Engineer: What surface does the nanobody cover on this anti-sigma factor antagonist from an Acidimicrobiia bacterium?

Target: MEFSHDRSDETLVINASGRVDGSNASDFLDTLQGLFEPGDQQIILDLGGLEYISSAGLRVLLMAAQNLDKDNKSFSICSLTDSVSDVFRISGFDQIIKVFPTVDAAKQG

Starting nanobody: QVQLQESGGGLVQPGGSLRLSCAASGSISSFLIMGWYRQPPGKQREWVATILRTGFIMYADSVKGRFAISRDNAKNTVYLQMNDLKPEDTAVYYCNAYLKREDSWGQGTQVTVSS

Folding the sequences together gives this model.
Amino acid sequence: MEFSHDRSDETLVINASGRVDGSNASDFLDTLQGLFEPGDQQIILDLGGLEYISSAGLRVLLMAAQNLDKDNKSFSICSLTDSVSDVFRISGFDQIIKVFPTVDAAKQG
Amino acid sequence: QVQLQESGGGLVQPGGSLRLSCAASGSISSFLIMGWYRQPPGKQREWVATILRTGFIMYADSVKGRFAISRDNAKNTVYLQMNDLKPEDTAVYYCNAYLKREDSWGQGTQVTVSS
Repeated sequence: MEFSHDRSDETLVINASGRVDGSNASDFLDTLQGLFEPGDQQIILDLGGLEYISSAGLRVLLMAAQNLDKDNKSFSICSLTDSVSDVFRISGFDQIIKVFPTVDAAKQG
Repeated sequence: QVQLQESGGGLVQPGGSLRLSCAASGSISSFLIMGWYRQPPGKQREWVATILRTGFIMYADSVKGRFAISRDNAKNTVYLQMNDLKPEDTAVYYCNAYLKREDSWGQGTQVTVSS
């Protein structure tokens, strides 16, 4: 997996690309949480480059969402590919974590 | 605040089965996340299984295929069916529920797998 991020104001946008499964799920979680800073109030995960996500990867997203929610910070996902969007819809994950079509839509909430 | 109470633990031989129950004092239909954790002797608490409000289920690799989590909203109860038990499954098992930025935990129920 590859990551990039951009921070502006109190918004952190993280871009993640590649594939996530049981072999790298722990590294995925560590990388996401390592980018968080106390001043961040809104975290947006742009998954436009994500080609595949397993149930282990979905659990990572759930853990990140819970941790941010406990800190009163917003967390949302954007730019899902059609295949990953289908996984989110089938699992019902889009009912747990807010999903937006674009990063700009996610920023507006 | 929800109160959680586990039951169904006990002593069982390797290869045996147990069914754990987690009864909640209030409605569980609103919890986003419910699940089971365990704490083996002398070790840290580790994740076992999760069930989302949507019905989506996830398992730790060590229990996949042997354990089954389920929920009954009418009875406000979450279950863990444990089959093909092994000595390494010996632990205190805790029920967990997540709602409104807080985890709720049960008191735990002991499971011992021994000849």

Analyst: A mostly helical face, with a hydrophobic patch around target L62 and a polar edge at Q66 and D69. Binder I33 and L52 meet the patch, F56 lies against target L58 and S91, and CDR3 covers the edge. Numbering is sequential along each chain, not an antibody scheme. All structures and outcomes here are computed, with no binding measured.

Engineer: What do I33F in CDR1 and K100P in CDR3 do?

Analyst: Predicted binding is improved, making this the working design. F33 keeps isoleucine's contacts with target L62 and Q66, plausibly with more hydrophobic surface. P100 grazes target D69, where lysine had no lasting partner. Binder L32 also reaches target I96, and binder N96 hydrogen-bonds to Q66, though several other contacts go. Neither substitution can take sole credit.

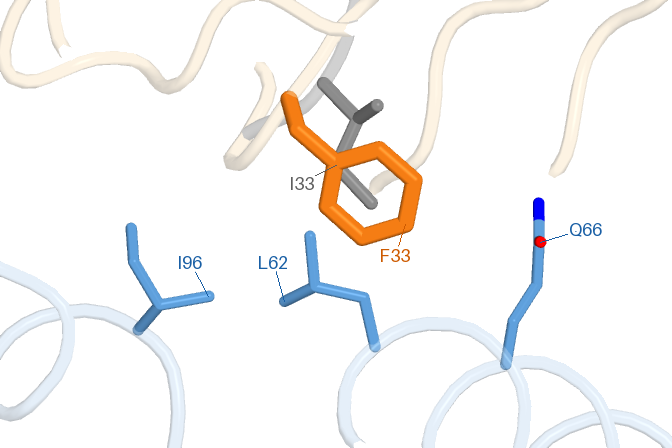
I33F beside target L62, Q66 and I96, with the old side chain gray, the new orange and target residues blue. These views use one predicted model apiece and draw its polar contacts as dashes; the text goes by what most predictions agree on, which may be fewer bonds.

Engineer: And L32G in CDR1 with D103E in CDR3?

Analyst: The candidate ranks worse. Glycine gives up most of leucine's contact with target I96. E103 keeps the hydrogen bond to target Q66 and adds a salt bridge to K70, which apparently does not compensate.

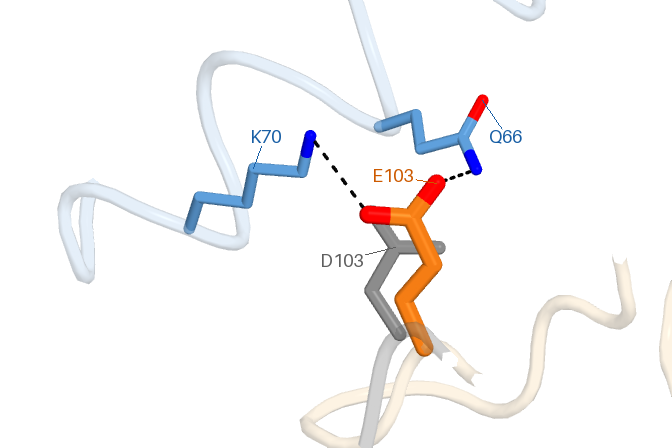
D103E with target Q66 and K70.

Engineer: What about Y98S and R101S, both in CDR3?

Analyst: It scores far below the working design, with no reliable placement on the target. Y98 covered target Q66 and D69, while R101 hydrogen-bonded to N72 and, through backbone, to D69. Serines are probably too small to cover this edge.

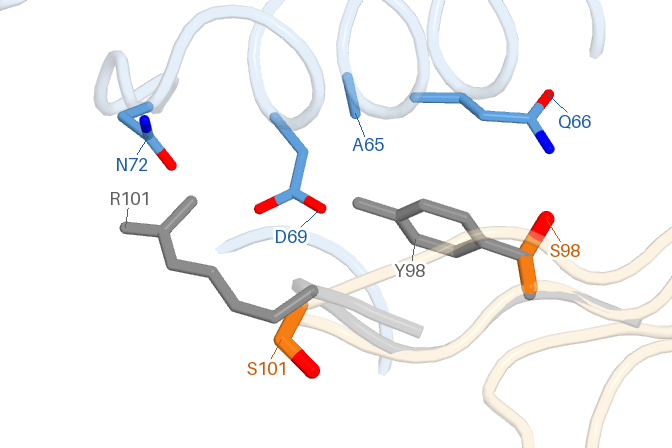
Y98S and R101S overlaid on the earlier pose, near target Q66, D69 and N72.

Engineer: Y98W and R101N at the same positions?

Analyst: Predicted binding is essentially unchanged, so the working design stays. Tryptophan keeps target Q66 and D69 and adds A65, and binder D103 gains a salt bridge to target K70. N101 loses target N72 but retains the backbone bond to D69. Gains and losses may cancel.

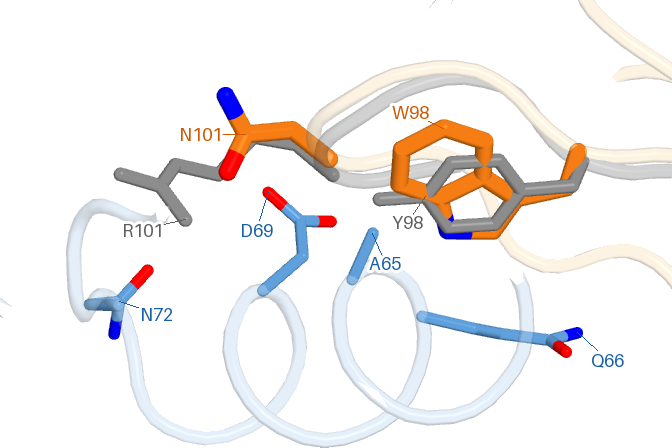
Y98W and R101N with target A65, Q66, D69 and N72.

Engineer: How do two aromatics, L32F and D103Y, fare?

Analyst: Predicted binding is weaker. F32 still meets target I96, and Y103 keeps the hydrogen bond to target Q66 while lying against it and K70. Binder N96, however, loses its own bond to Q66, perhaps through crowding.

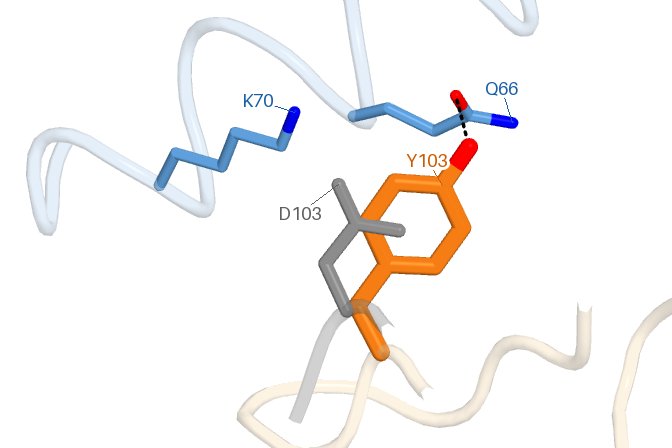
D103Y with target Q66 and K70.

Engineer: What of F56L in CDR2 with Y98K?

Analyst: The pair is predicted to be strongly deleterious, and the binding geometry becomes uncertain. One ring lay against target L58 and S91, the other against Q66 and D69. Leucine and lysine lack those flat faces, and either loss could be responsible.

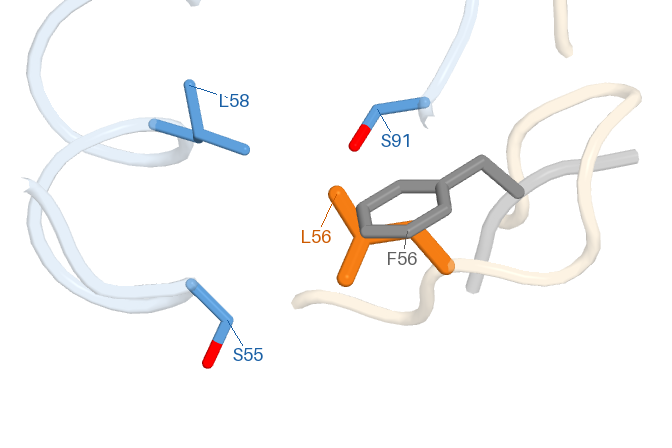
F56L with target S55, L58 and S91.

Engineer: And T50P with L52F, both in CDR2?

Analyst: This ranks far worse, without a dependable pose. T50 only brushed target L62, whereas L52 nestled against L62 and I96. Proline may distort the binder's strand, or phenylalanine may overfill the patch.

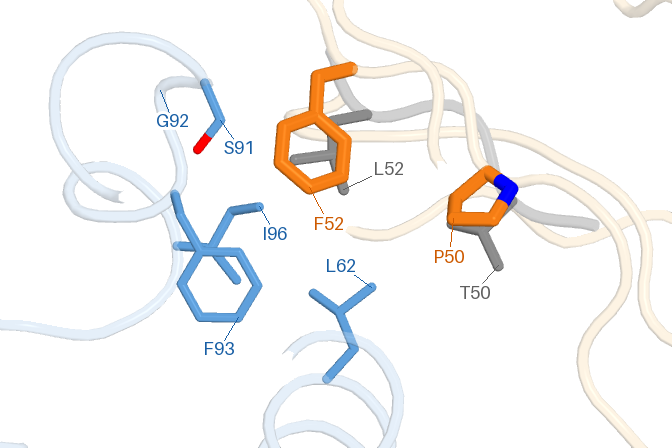
T50P and L52F near target L62, F93 and I96.

Engineer: What happens with Y98T and D103L?

Analyst: Predicted binding is sharply reduced, and the complex is poorly defined. Threonine probably cannot span target Q66 and D69 as tyrosine did, and leucine's side chain cannot replace aspartate's hydrogen bond to Q66.

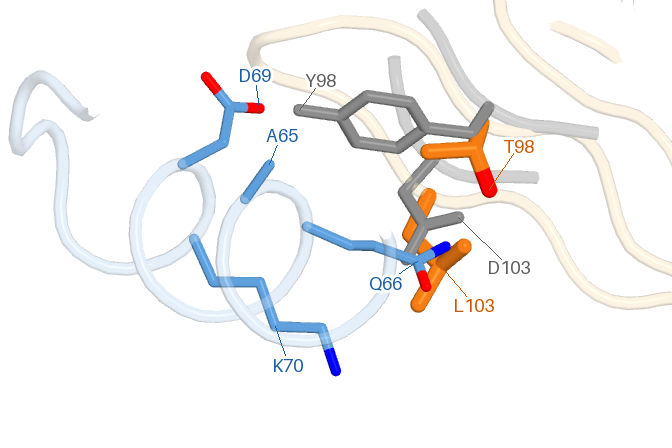
Y98T and D103L overlaid on the earlier pose, near target Q66, D69 and K70.

Engineer: How about Y98F with R101T?

Analyst: It scores far below the working design, with no trustworthy pose. Phenylalanine preserves the ring that faced target Q66 and D69, so suspicion falls on the short, branched threonine replacing R101 beside target D69 and N72.

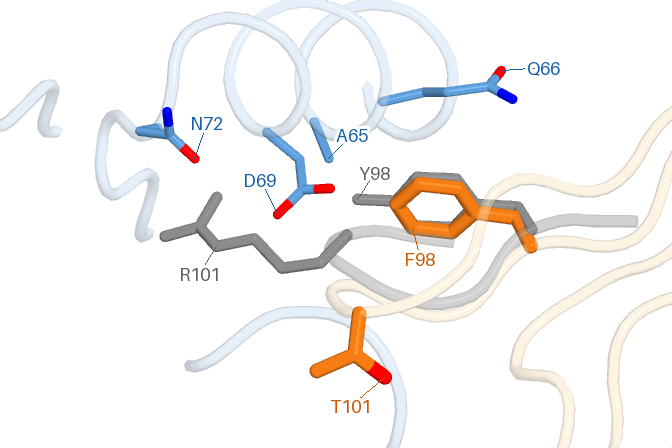
Y98F and R101T with target Q66, D69 and N72.

Engineer: And Y98F with neighbouring L99R?

Analyst: This pair is predicted to be beneficial and becomes the working design. F98 covers target Q66 and D69 without a hydroxyl, strengthening the case against R101T. R99, like leucine, only skims D69, though its positive charge may suit that acid. Binder Y37 gains a hydrogen bond to target R59, while binder M58 loses contact there.

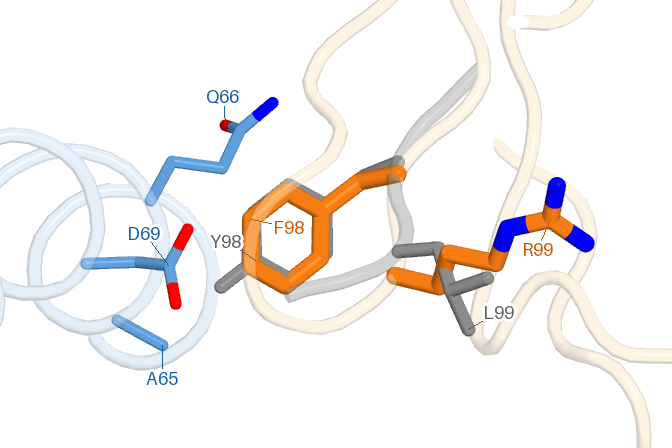
Y98F and L99R with target A65, Q66 and D69.

Engineer: What does L32F do alongside F56L?

Analyst: Predicted binding is much weaker, and no pose is convincing. L32 met target I96, and F56 met S91. An earlier candidate held its pose with L32F, so losing the ring at binder 56 is the likelier cause.

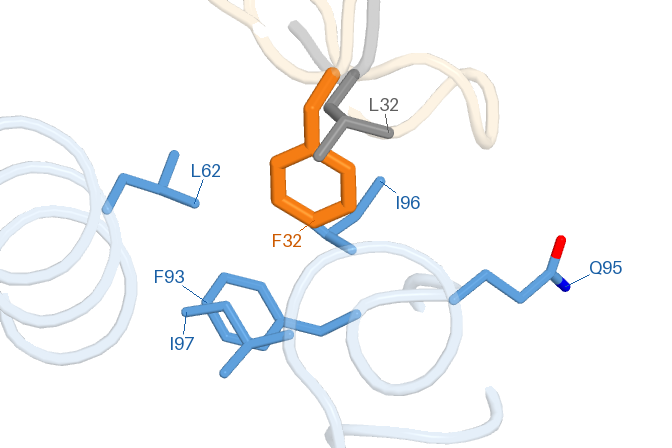
L32F overlaid on the earlier pose, near target L62, F93 and I96.

Engineer: What about the reversions F33I and F98Y?

Analyst: The candidate ranks worse. I33 touches the same target residues, L62, Q66 and I96, and Y98 adds a hydrogen bond to D69. Binder D103 gains a salt bridge to target K70, but binder N96 loses its bond to Q66 and T54 leaves target Q95. The contacts alone do not settle the cause.

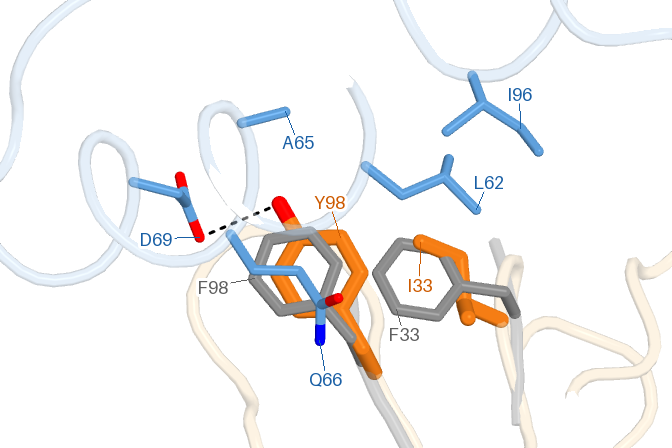
F33I and F98Y with target L62, Q66, D69 and I96.

Engineer: And F33I with P100L?

Analyst: Predicted binding is greatly reduced, with the placement left in doubt. The ring over target L62, Q66 and I96 goes, but F33I kept a pose before. P100 hardly met target D69, so leucine may add harm by altering the loop.

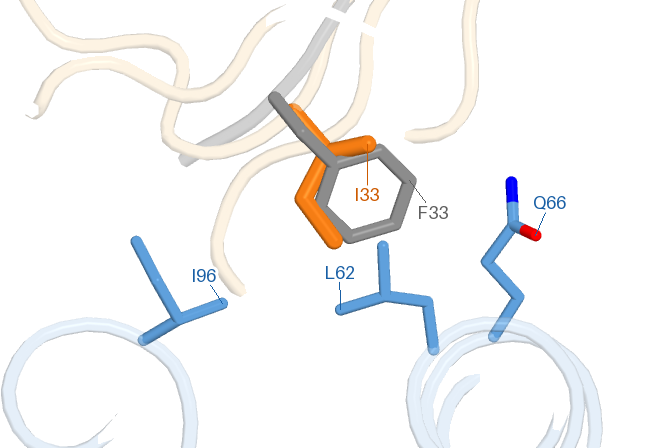
F33I overlaid on the earlier pose, near target L62, Q66 and I96.

Engineer: F33I with F56D?

Analyst: That is predicted to be highly deleterious, leaving no credible pose. Besides shrinking binder 33, it replaces the ring against target S91 with a charge that is probably costly to bury.

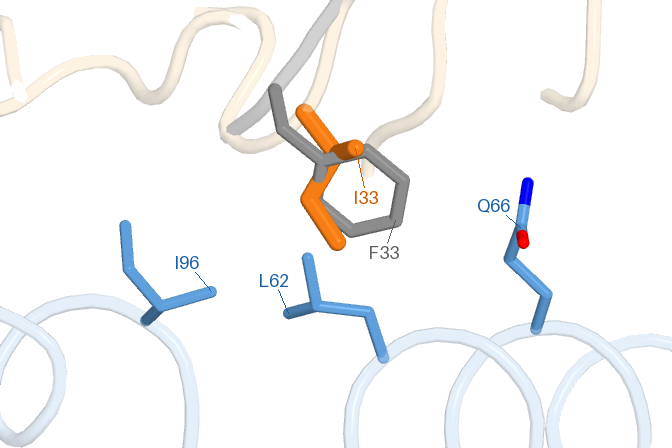
F33I superimposed on the earlier pose, beside target L62, Q66 and I96.

Engineer: How do F98L and D103N fare?

Analyst: They rank far worse, and the pose is unresolved. D103 by now only brushes target Q66 and K70, so the likelier loss is F98's flat face against Q66 and D69.

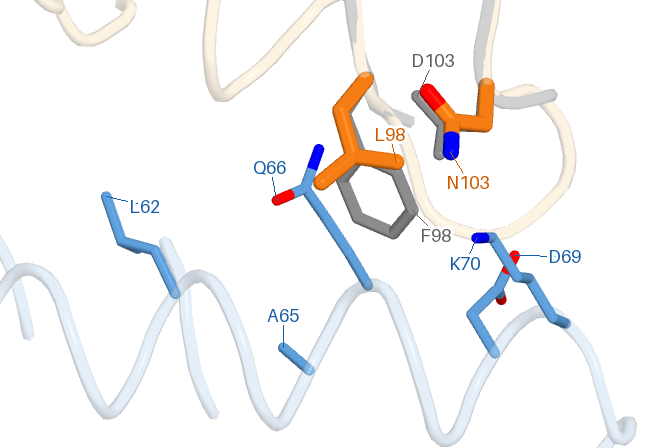
F98L and D103N overlaid on the earlier pose, near target Q66, D69 and K70.

Engineer: And P100R with D103N?

Analyst: Predicted binding is stronger, and both are carried forward. N103 hydrogen-bonds to target Q66, which aspartate was only grazing, although binder Y37 loses its bond to target R59. R100 stays at the fringe of target D69, as proline did. A more positive loop may suit that acid, but neither substitution is isolated.

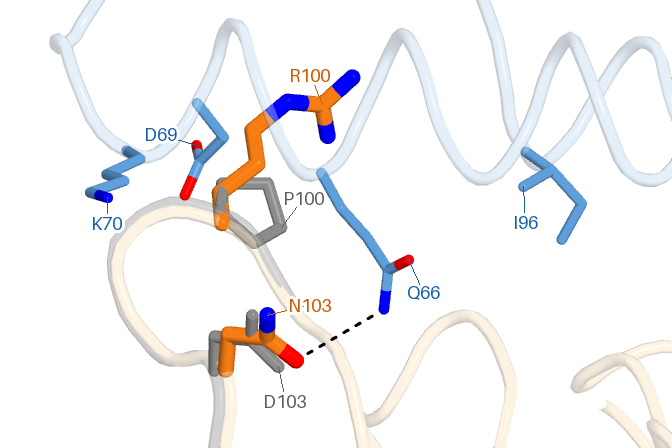
P100R and D103N with target Q66, D69, K70 and I96.

Engineer: Which design is best overall?

Analyst: That last candidate. With I33F, Y98F, L99R, K100R and D103N, it scores far above the start, and its predicted interface is confident.

Final nanobody: QVQLQESGGGLVQPGGSLRLSCAASGSISSFLFMGWYRQPPGKQREWVATILRTGFIMYADSVKGRFAISRDNAKNTVYLQMNDLKPEDTAVYYCNAFRRRENSWGQGTQVTVSS

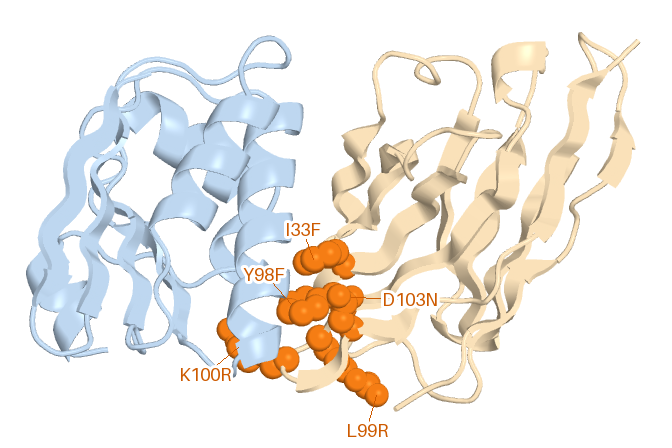
The final complex, target pale blue and binder pale orange, with side chains that differ from the start as orange spheres.

Engineer: What does this target want from a binder?

Analyst: The predictions favor hydrophobic cover for target L62 and I96 from binder L32, F33 and L52, and rings at binder 56, against target S91, and 98, across Q66 and D69. Binder W47 and M58 cover target R59, S55 and L58, while T54 hydrogen-bonds to S91's backbone. At the polar edge, they favor binder N96 and N103 bonding to Q66, and R101 keeping a backbone bond to D69, where asparagine also serves.

Substitutions came in pairs, so individual blame is inferred. Still, the predictions argue against non-aromatic residues at binder 56 or 98, serine or threonine at 101, glycine or phenylalanine at 32, leucine at 100, and T50P with L52F. A salt bridge to target K70 seems a low priority, since no candidate that gains one ranks better.